Engineer: What surface of the target does this nanobody cover?

Analyst: A mostly helical face, with adjoining loops, on a DUF4142 domain-containing protein from Algoriphagus. All structures and binding outcomes here are computed predictions, not measurements.

Engineer: The target sequence is: MKPSNQIQSISSVRSSMIKRSGAILLSTFCLLGMTSCNKDDNEPIITTISQQDRNFAISSSQFINAQLAFSQLAKEKGSDALIVEYGEMIFVENTATKAELTGILDTNKVEMSNVITTEMQAKYDELALLQGTAFDKAYIDYQVTELNNSISMFENQVSNGQNFTIKGFADKTLSAVKSNRNRALIIKTKVDIKNI

The starting nanobody is: EVQLVESGGGLVQAGGSLRLSCAASGFTVSSAIFYWYRQAPGKEREWVAAINRSGKTNYADSVKGRFTISRDNSKNTVYLQMNSLKPEDTAVYYCNVLPGVEGFIHPTYWGQGTQVTVSS

Here is the predicted structure of the unmutated complex.
Amino acid sequence: MKPSNQIQSISSVRSSMIKRSGAILLSTFCLLGMTSCNKDDNEPIITTISQQDRNFAISSSQFINAQLAFSQLAKEKGSDALIVEYGEMIFVENTATKAELTGILDTNKVEMSNVITTEMQAKYDELALLQGTAFDKAYIDYQVTELNNSISMFENQVSNGQNFTIKGFADKTLSAVKSNRNRALIIKTKVDIKNI
Amino acid sequence: EVQLVESGGGLVQAGGSLRLSCAASGFTVSSAIFYWYRQAPGKEREWVAAINRSGKTNYADSVKGRFTISRDNSKNTVYLQMNSLKPEDTAVYYCNVLPGVEGFIHPTYWGQGTQVTVSS
Repeated sequence: MKPSNQIQSISSVRSSMIKRSGAILLSTFCLLGMTSCNKDDNEPIITTISQQDRNFAISSSQFINAQLAFSQLAKEKGSDALIVEYGEMIFVENTATKAELTGILDTNKVEMSNVITTEMQAKYDELALLQGTAFDKAYIDYQVTELNNSISMFENQVSNGQNFTIKGFADKTLSAVKSNRNRALIIKTKVDIKNI
Repeated sequence: EVQLVESGGGLVQAGGSLRLSCAASGFTVSSAIFYWYRQAPGKEREWVAAINRSGKTNYADSVKGRFTISRDNSKNTVYLQMNSLKPEDTAVYYCNVLPGVEGFIHPTYWGQGTQVTVSS
């Protein structure tokens, strides 16, 4: 009898990368006369890349890679249906989010990370040893913590980033992170009550 | 492509020992997390043992103290040493791997299984 893990390769191959190329727009043309640019109507669309933009690209890609890795564990090992379903949702969402970030960073020639941090790897290894309700609780607790910790990274990019498209990505992703954290909190409550 | 090939199963009398092997190809075992599962006729597949990248292990209560999972990185192989075997251990044993997180891709892979039969 063949185990059913072959679904894995199909889903990862068939996840098409949706590339949203950052449209470039001239950010600085209203020079000299400033004829078509006035103070109230002219927020420049900045397409240059700052060090903060580069820092965010690394940190956000590491965060997204971790969301994919840990949600994969939840899909495979979750014992409570809520954990499995949440993991599936997070995996699908972050697959799309990674594709979007990849497209933006490729267009701007900005490097992204293809790994997770050492601390994330250690946590992953700990969760991978767990089974049943111990896994469910550890996963959702970590997920709440990780989503909470990531909020300041996204807020900082929205406030202090330079590149217009990367700031837009951060703002959109921040909203999803908050929504997913709220969902995780609801699940945590239900898992905690069920597994005294 | 990732492949896992289990071997070492067979017929053994109660109280005996067997060592199962899971030979891996297409990835490096030192960067992966391995599991042994088993499935007895008419039963659901159940987890048996796990080993993570740092060598920490965990076991199902039913095998704790009798089974040992280990890894030999030089041979790209994972083992399950099964001692004090009982008829209840009769099952097809499967190796399962979670490769490393490099590149965020995280497929799981299963071997084809090896039969272990414990007679009284």

Numbering is sequential along each chain, with no antibody scheme. Is F104M predicted to give the better binder?

Analyst: No, predicted comparable, so the parent sequence stays. In CDR3, F104 rests against the target's N65, L68 and K98, while methionine only grazes its N114. The binder's H106 loses a backbone hydrogen bond to target Q72, but its I105 gains contact with target L68 and A69, which may compensate.

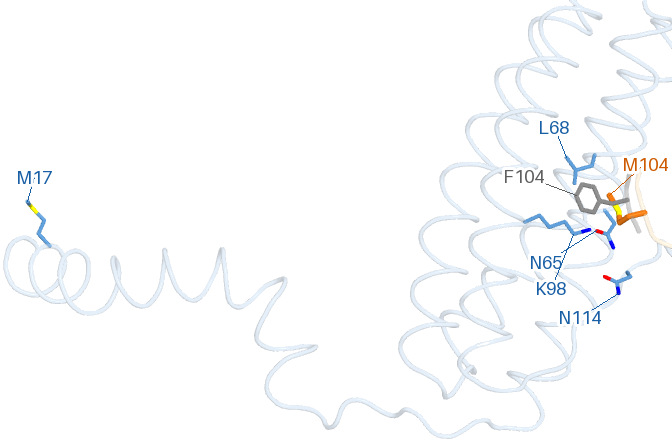
F104M with target M17, N65, L68, K98 and N114; close-ups show the old side chain in gray, the new in orange and target residues in blue. Here and below, any dashes link polar atoms that lie close in one sampled model; the text counts only contacts that most of the models share.

Engineer: Is I51T likely to strengthen binding?

Analyst: No, probably neutral, and it is not kept. Either side chain at this CDR2 position just brushes the target's L129, so added polarity probably matters little. Elsewhere, the binder's F104 gains target V115 and I116, while its V101 loses target Y124.

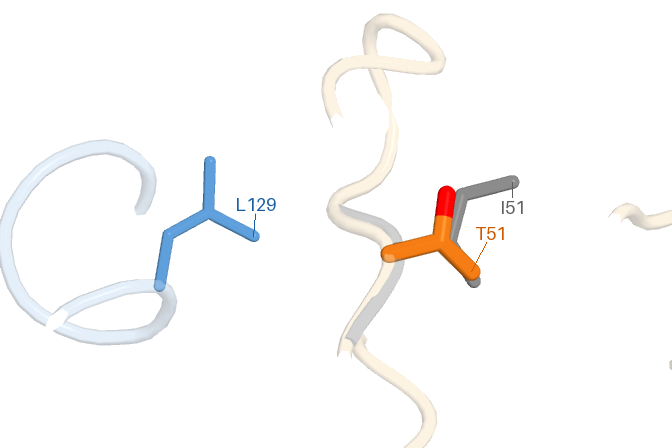
I51T with target L129.

Engineer: Is P99V likely to make the binder stickier?

Analyst: Yes, likely stickier, and it joins the parent sequence. The contacts don't explain why: neither CDR3 residue steadily touches the target, and the binder's V101 loses target Y124. Removing proline's backbone constraint may let the loop settle better.

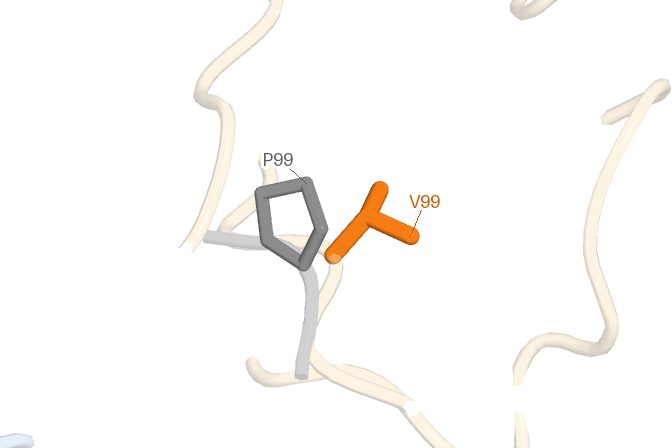
P99V, with no target residue close enough to draw.

Engineer: Do S54A and P107E together hurt binding?

Analyst: No, they are predicted to help, and both carry forward. In CDR2, alanine skims the target's D125, where serine had no steady contact. Position 107 in CDR3 has none before or after. Its neighbour H106 gains hydrogen bonds to target Q72 and E76, though its packing against target Y124 goes, as does binder I33's against target D125. Those new bonds may explain the gain, but neither edit can be credited alone.

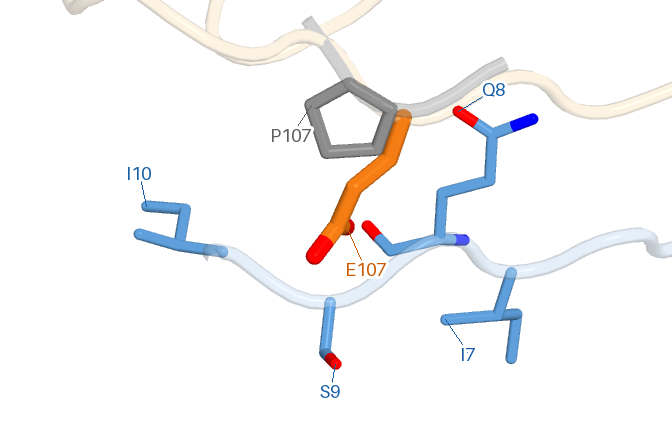
P107E with target I7, Q8, S9 and I10.

Engineer: Is the H106P variant predicted to be the better binder?

Analyst: No, predicted worse, so histidine stays. It hydrogen-bonds to the target's Q72, E76 and Y124, and its backbone also bonds to Q72. Proline has neither a polar side chain nor a backbone NH, and simply leans on target A69 and Y124. New contacts elsewhere, including a backbone bond from binder E102 to target I116, apparently cannot replace that network.

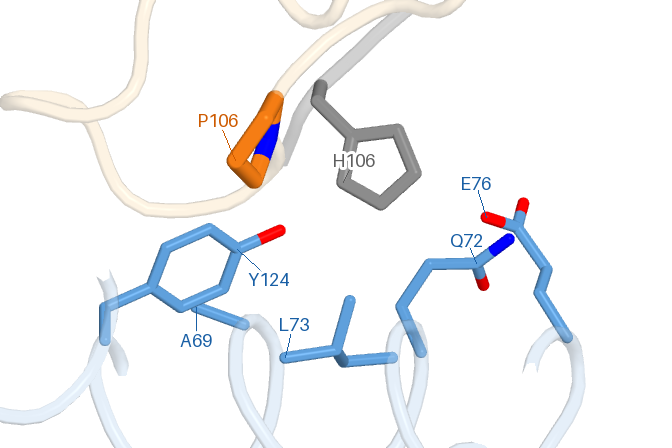
H106P with target A69, Q72, L73, E76 and Y124.

Engineer: Is Y109F likely to strengthen binding?

Analyst: No, probably neutral, so tyrosine remains. Neither ring at this end of CDR3 keeps contact with the target, so the hydroxyl appears dispensable.

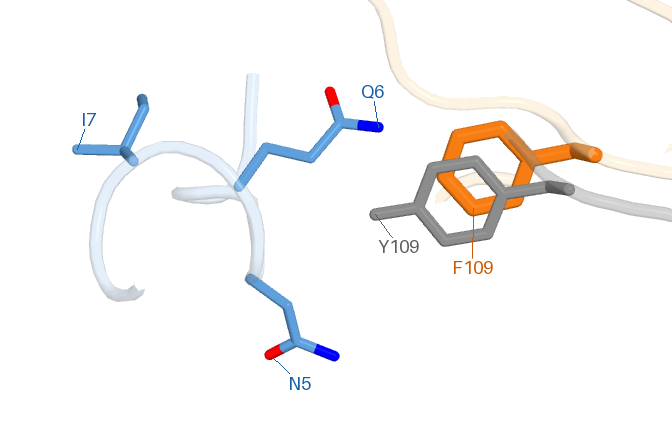
Y109F with target N5, Q6 and I7.

Engineer: Is E107K likely to make it stickier?

Analyst: No, likely unchanged, and glutamate stays. Neither residue has a steady target partner. Since reversing the charge does so little, the earlier paired gain probably doesn't depend on a negative charge here.

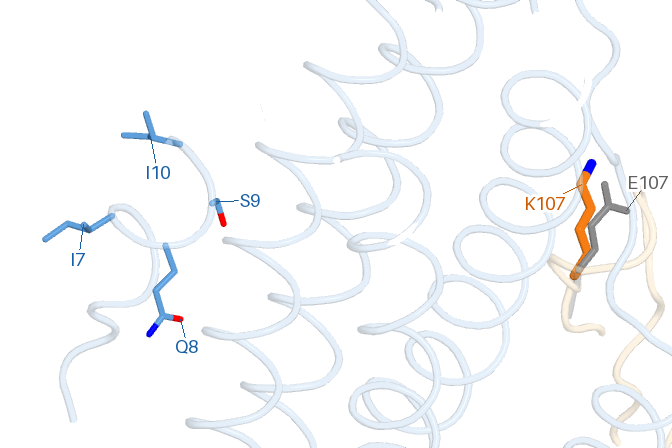
E107K with target I7, Q8, S9 and I10.

Engineer: Does G100F hurt binding?

Analyst: No, it is predicted to help, and it enters the parent sequence. Glycine makes no lasting contact, whereas phenylalanine lies against the target's Y124, plausibly burying aromatic surface that CDR3 had left unused. The binder's R53 also gains contact with target Q121 and a backbone hydrogen bond to D125. Its F104 trades a backbone bond with target A69 for packing there, and leaves target K98.

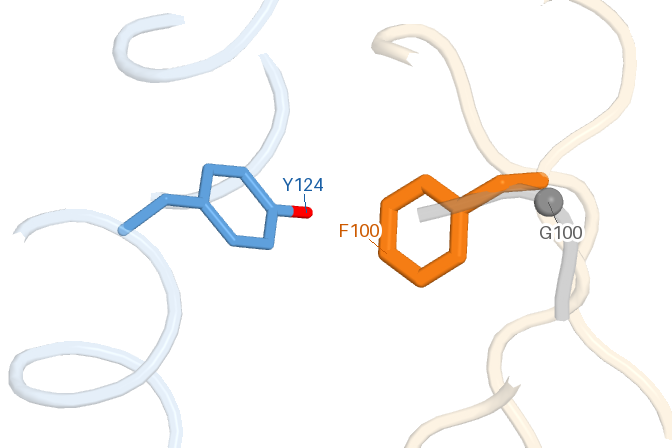
G100F with target Y124.

Engineer: Are I51Y and R53P together predicted to give the better binder?

Analyst: No, predicted worse, and both are dropped. Tyrosine, like isoleucine, only brushes the target's L129. R53 has a salt bridge and a backbone hydrogen bond to target D125 and lies along Q121; proline retains only packing against D125. The binder's F104 also loses target A69, V115 and I116. Losing arginine's polar bonds is the likelier cause, though the edits are not separated.

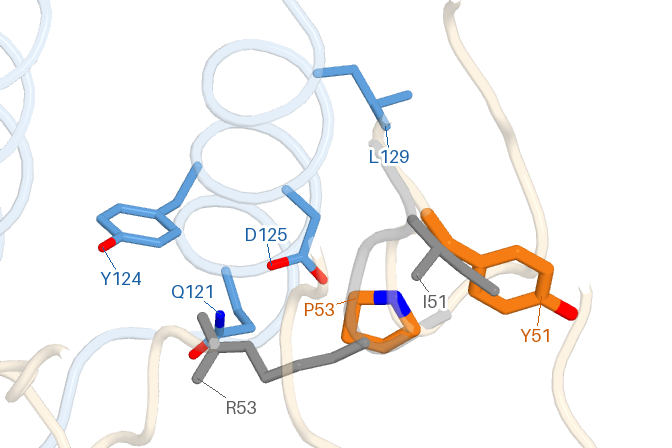
R53P and I51Y with target Q121, Y124, D125 and L129.

Engineer: Is F104D likely to strengthen binding?

Analyst: No, probably neutral, so phenylalanine stays. The ring spans the target's N65, L68, A69 and loop residues N114 to I116. Aspartate keeps only V115 and I116, but hydrogen-bonds to the I116 backbone, while binder G103 adds a backbone bond to target N114. Polar bonds seem to offset the lost packing.

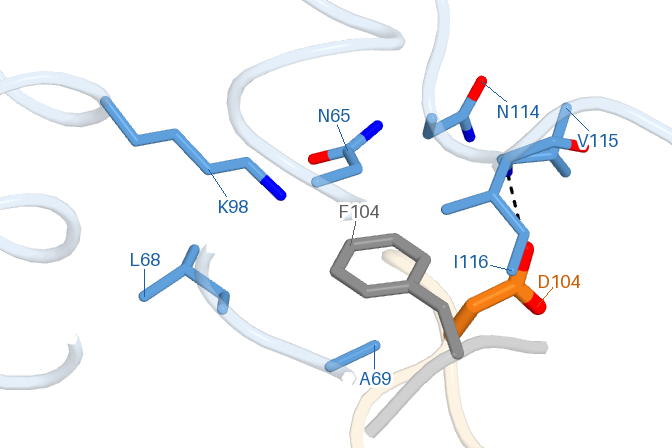
F104D with target N65, L68, A69, K98, N114, V115 and I116.

Engineer: Is K56F likely to make it stickier?

Analyst: No, likely unchanged, and lysine remains. Both side chains at this CDR2 position scarcely reach the target's L129, so a hydrophobic ring probably finds little to bury.

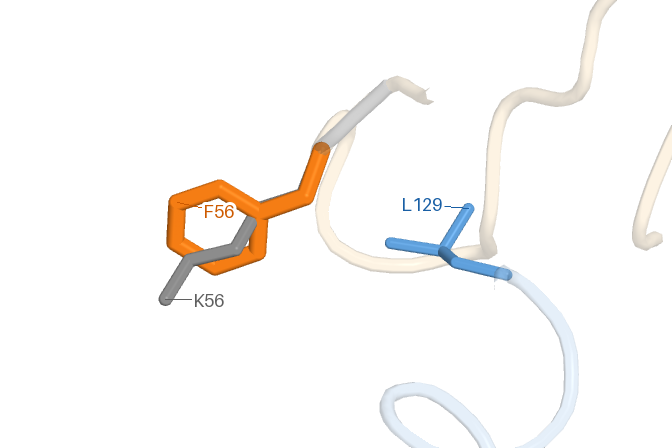
K56F with target L129.

Engineer: Does E107T hurt binding?

Analyst: No, predicted binding is essentially unchanged, and the parent sequence stands. Threonine has no steady target contact either, so negative, positive and neutral side chains all appear acceptable here.

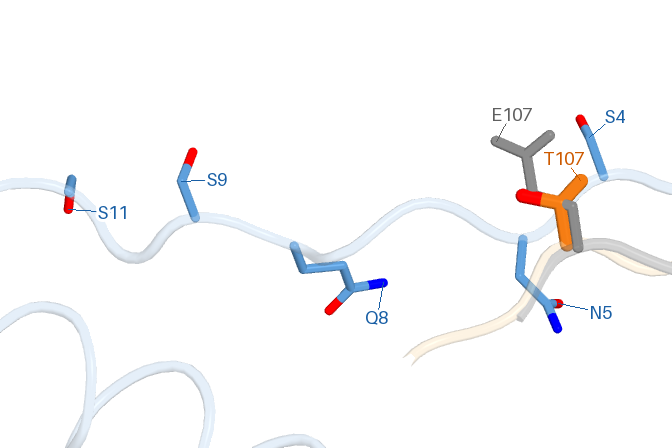
E107T with target S4, N5, Q8, S9 and S11.

Engineer: Is the F104Y variant predicted to be the better binder?

Analyst: No, predicted comparable, and it is not adopted. Tyrosine keeps most of the ring's contacts, loses target L68 and adds hydrogen bonds to target N65 and K98. Such bonds must compete with water, which may be why they bring no net gain.

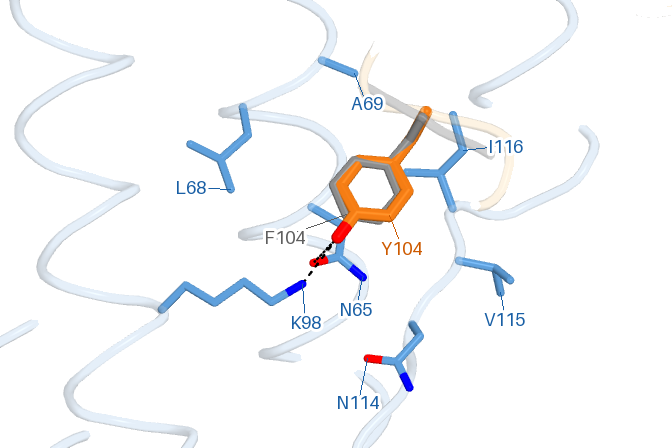
F104Y with target N65, L68, A69, K98, N114, V115 and I116.

Engineer: Are A50F and F104V together likely to strengthen binding?

Analyst: No, they probably weaken it greatly, and neither is kept. In the parent sequence, CDR2's A50 sits against the target's L129 and F104 bridges a helix and a loop. The variant cannot be placed reliably on the target, so its contacts are unknown. Since position 104 tolerates varied side chains, crowding at 50 is the stronger suspect, but neither edit appears alone.

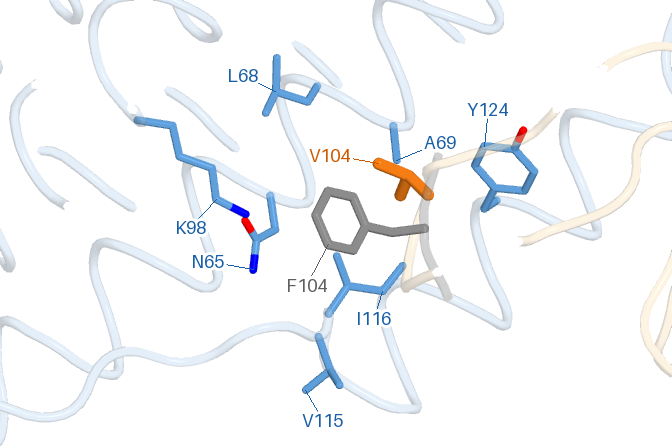
F104V, laid onto the earlier design's pose, with target N65, L68, A69, K98, V115, I116 and Y124.

Engineer: Is T108I likely to make it stickier?

Analyst: No, likely unchanged, so threonine stays. In CDR3, isoleucine turns a glancing touch on the target's E76 into a fuller contact, but a hydrocarbon side chain probably gains little against a charged one.

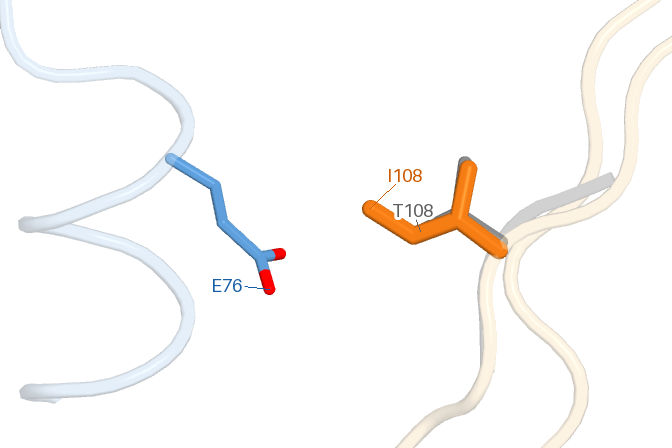
T108I with target E76.

Engineer: Does I33F hurt binding?

Analyst: Yes, it is predicted to hurt badly, and isoleucine stays. In CDR1, I33 fits against the target's Y124 and A128. Phenylalanine keeps both and adds D125, but the binder's A50, N52 and R53 lose their packing against target L129, D125 and Q121, respectively. The larger ring seems to wedge CDR2 away from the helix.

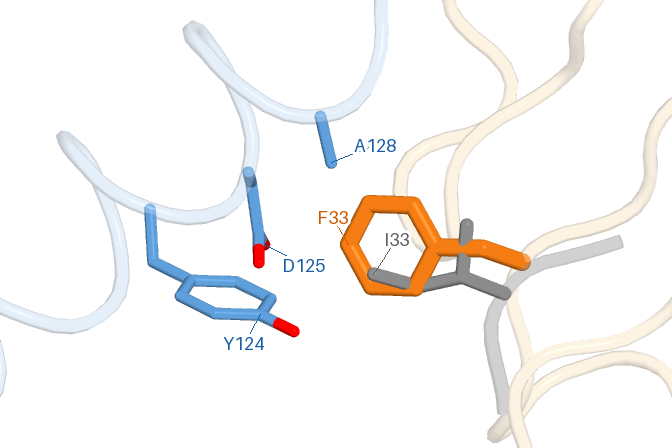
I33F with target Y124, D125 and A128.

Engineer: Which design is best overall?

Analyst: The one carrying S54A, P99V, G100F and P107E. It is predicted to bind far better than the start, with a confidently modelled interface.

Its sequence is: EVQLVESGGGLVQAGGSLRLSCAASGFTVSSAIFYWYRQAPGKEREWVAAINRAGKTNYADSVKGRFTISRDNSKNTVYLQMNSLKPEDTAVYYCNVLVFVEGFIHETYWGQGTQVTVSS

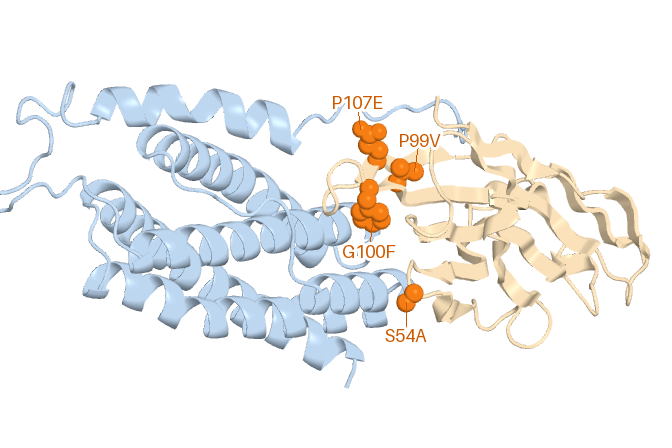
The final complex, with the target in pale blue, the binder in pale orange and side chains that differ from the start as orange spheres.

Engineer: What does this target want from a binder?

Analyst: The predictions favor a close fit along the target's helix from Q121 to L129. On the binder, that means an aromatic F100 against Y124, a moderately sized aliphatic I33 against Y124 and A128, probably a small residue at 50 beside L129, and R53 pairing with D125. The binder's Y35, N52 and N58 hydrogen-bond to this helix's backbone and framework W47 meets target Q131, though these positions are never varied.

They also favor a hydrogen-bonding side chain at binder position 106, where histidine joins target Q72, E76 and Y124, and valine over proline at 99. Position 104 makes broad contact yet accepts aromatic, flexible or acidic side chains, while the single edits at 51, 56, 107, 108 and 109 change little. The modelled risks are bulk at 33 and probably 50, and proline at 106 and probably 53, where it removes polar bonds to the target.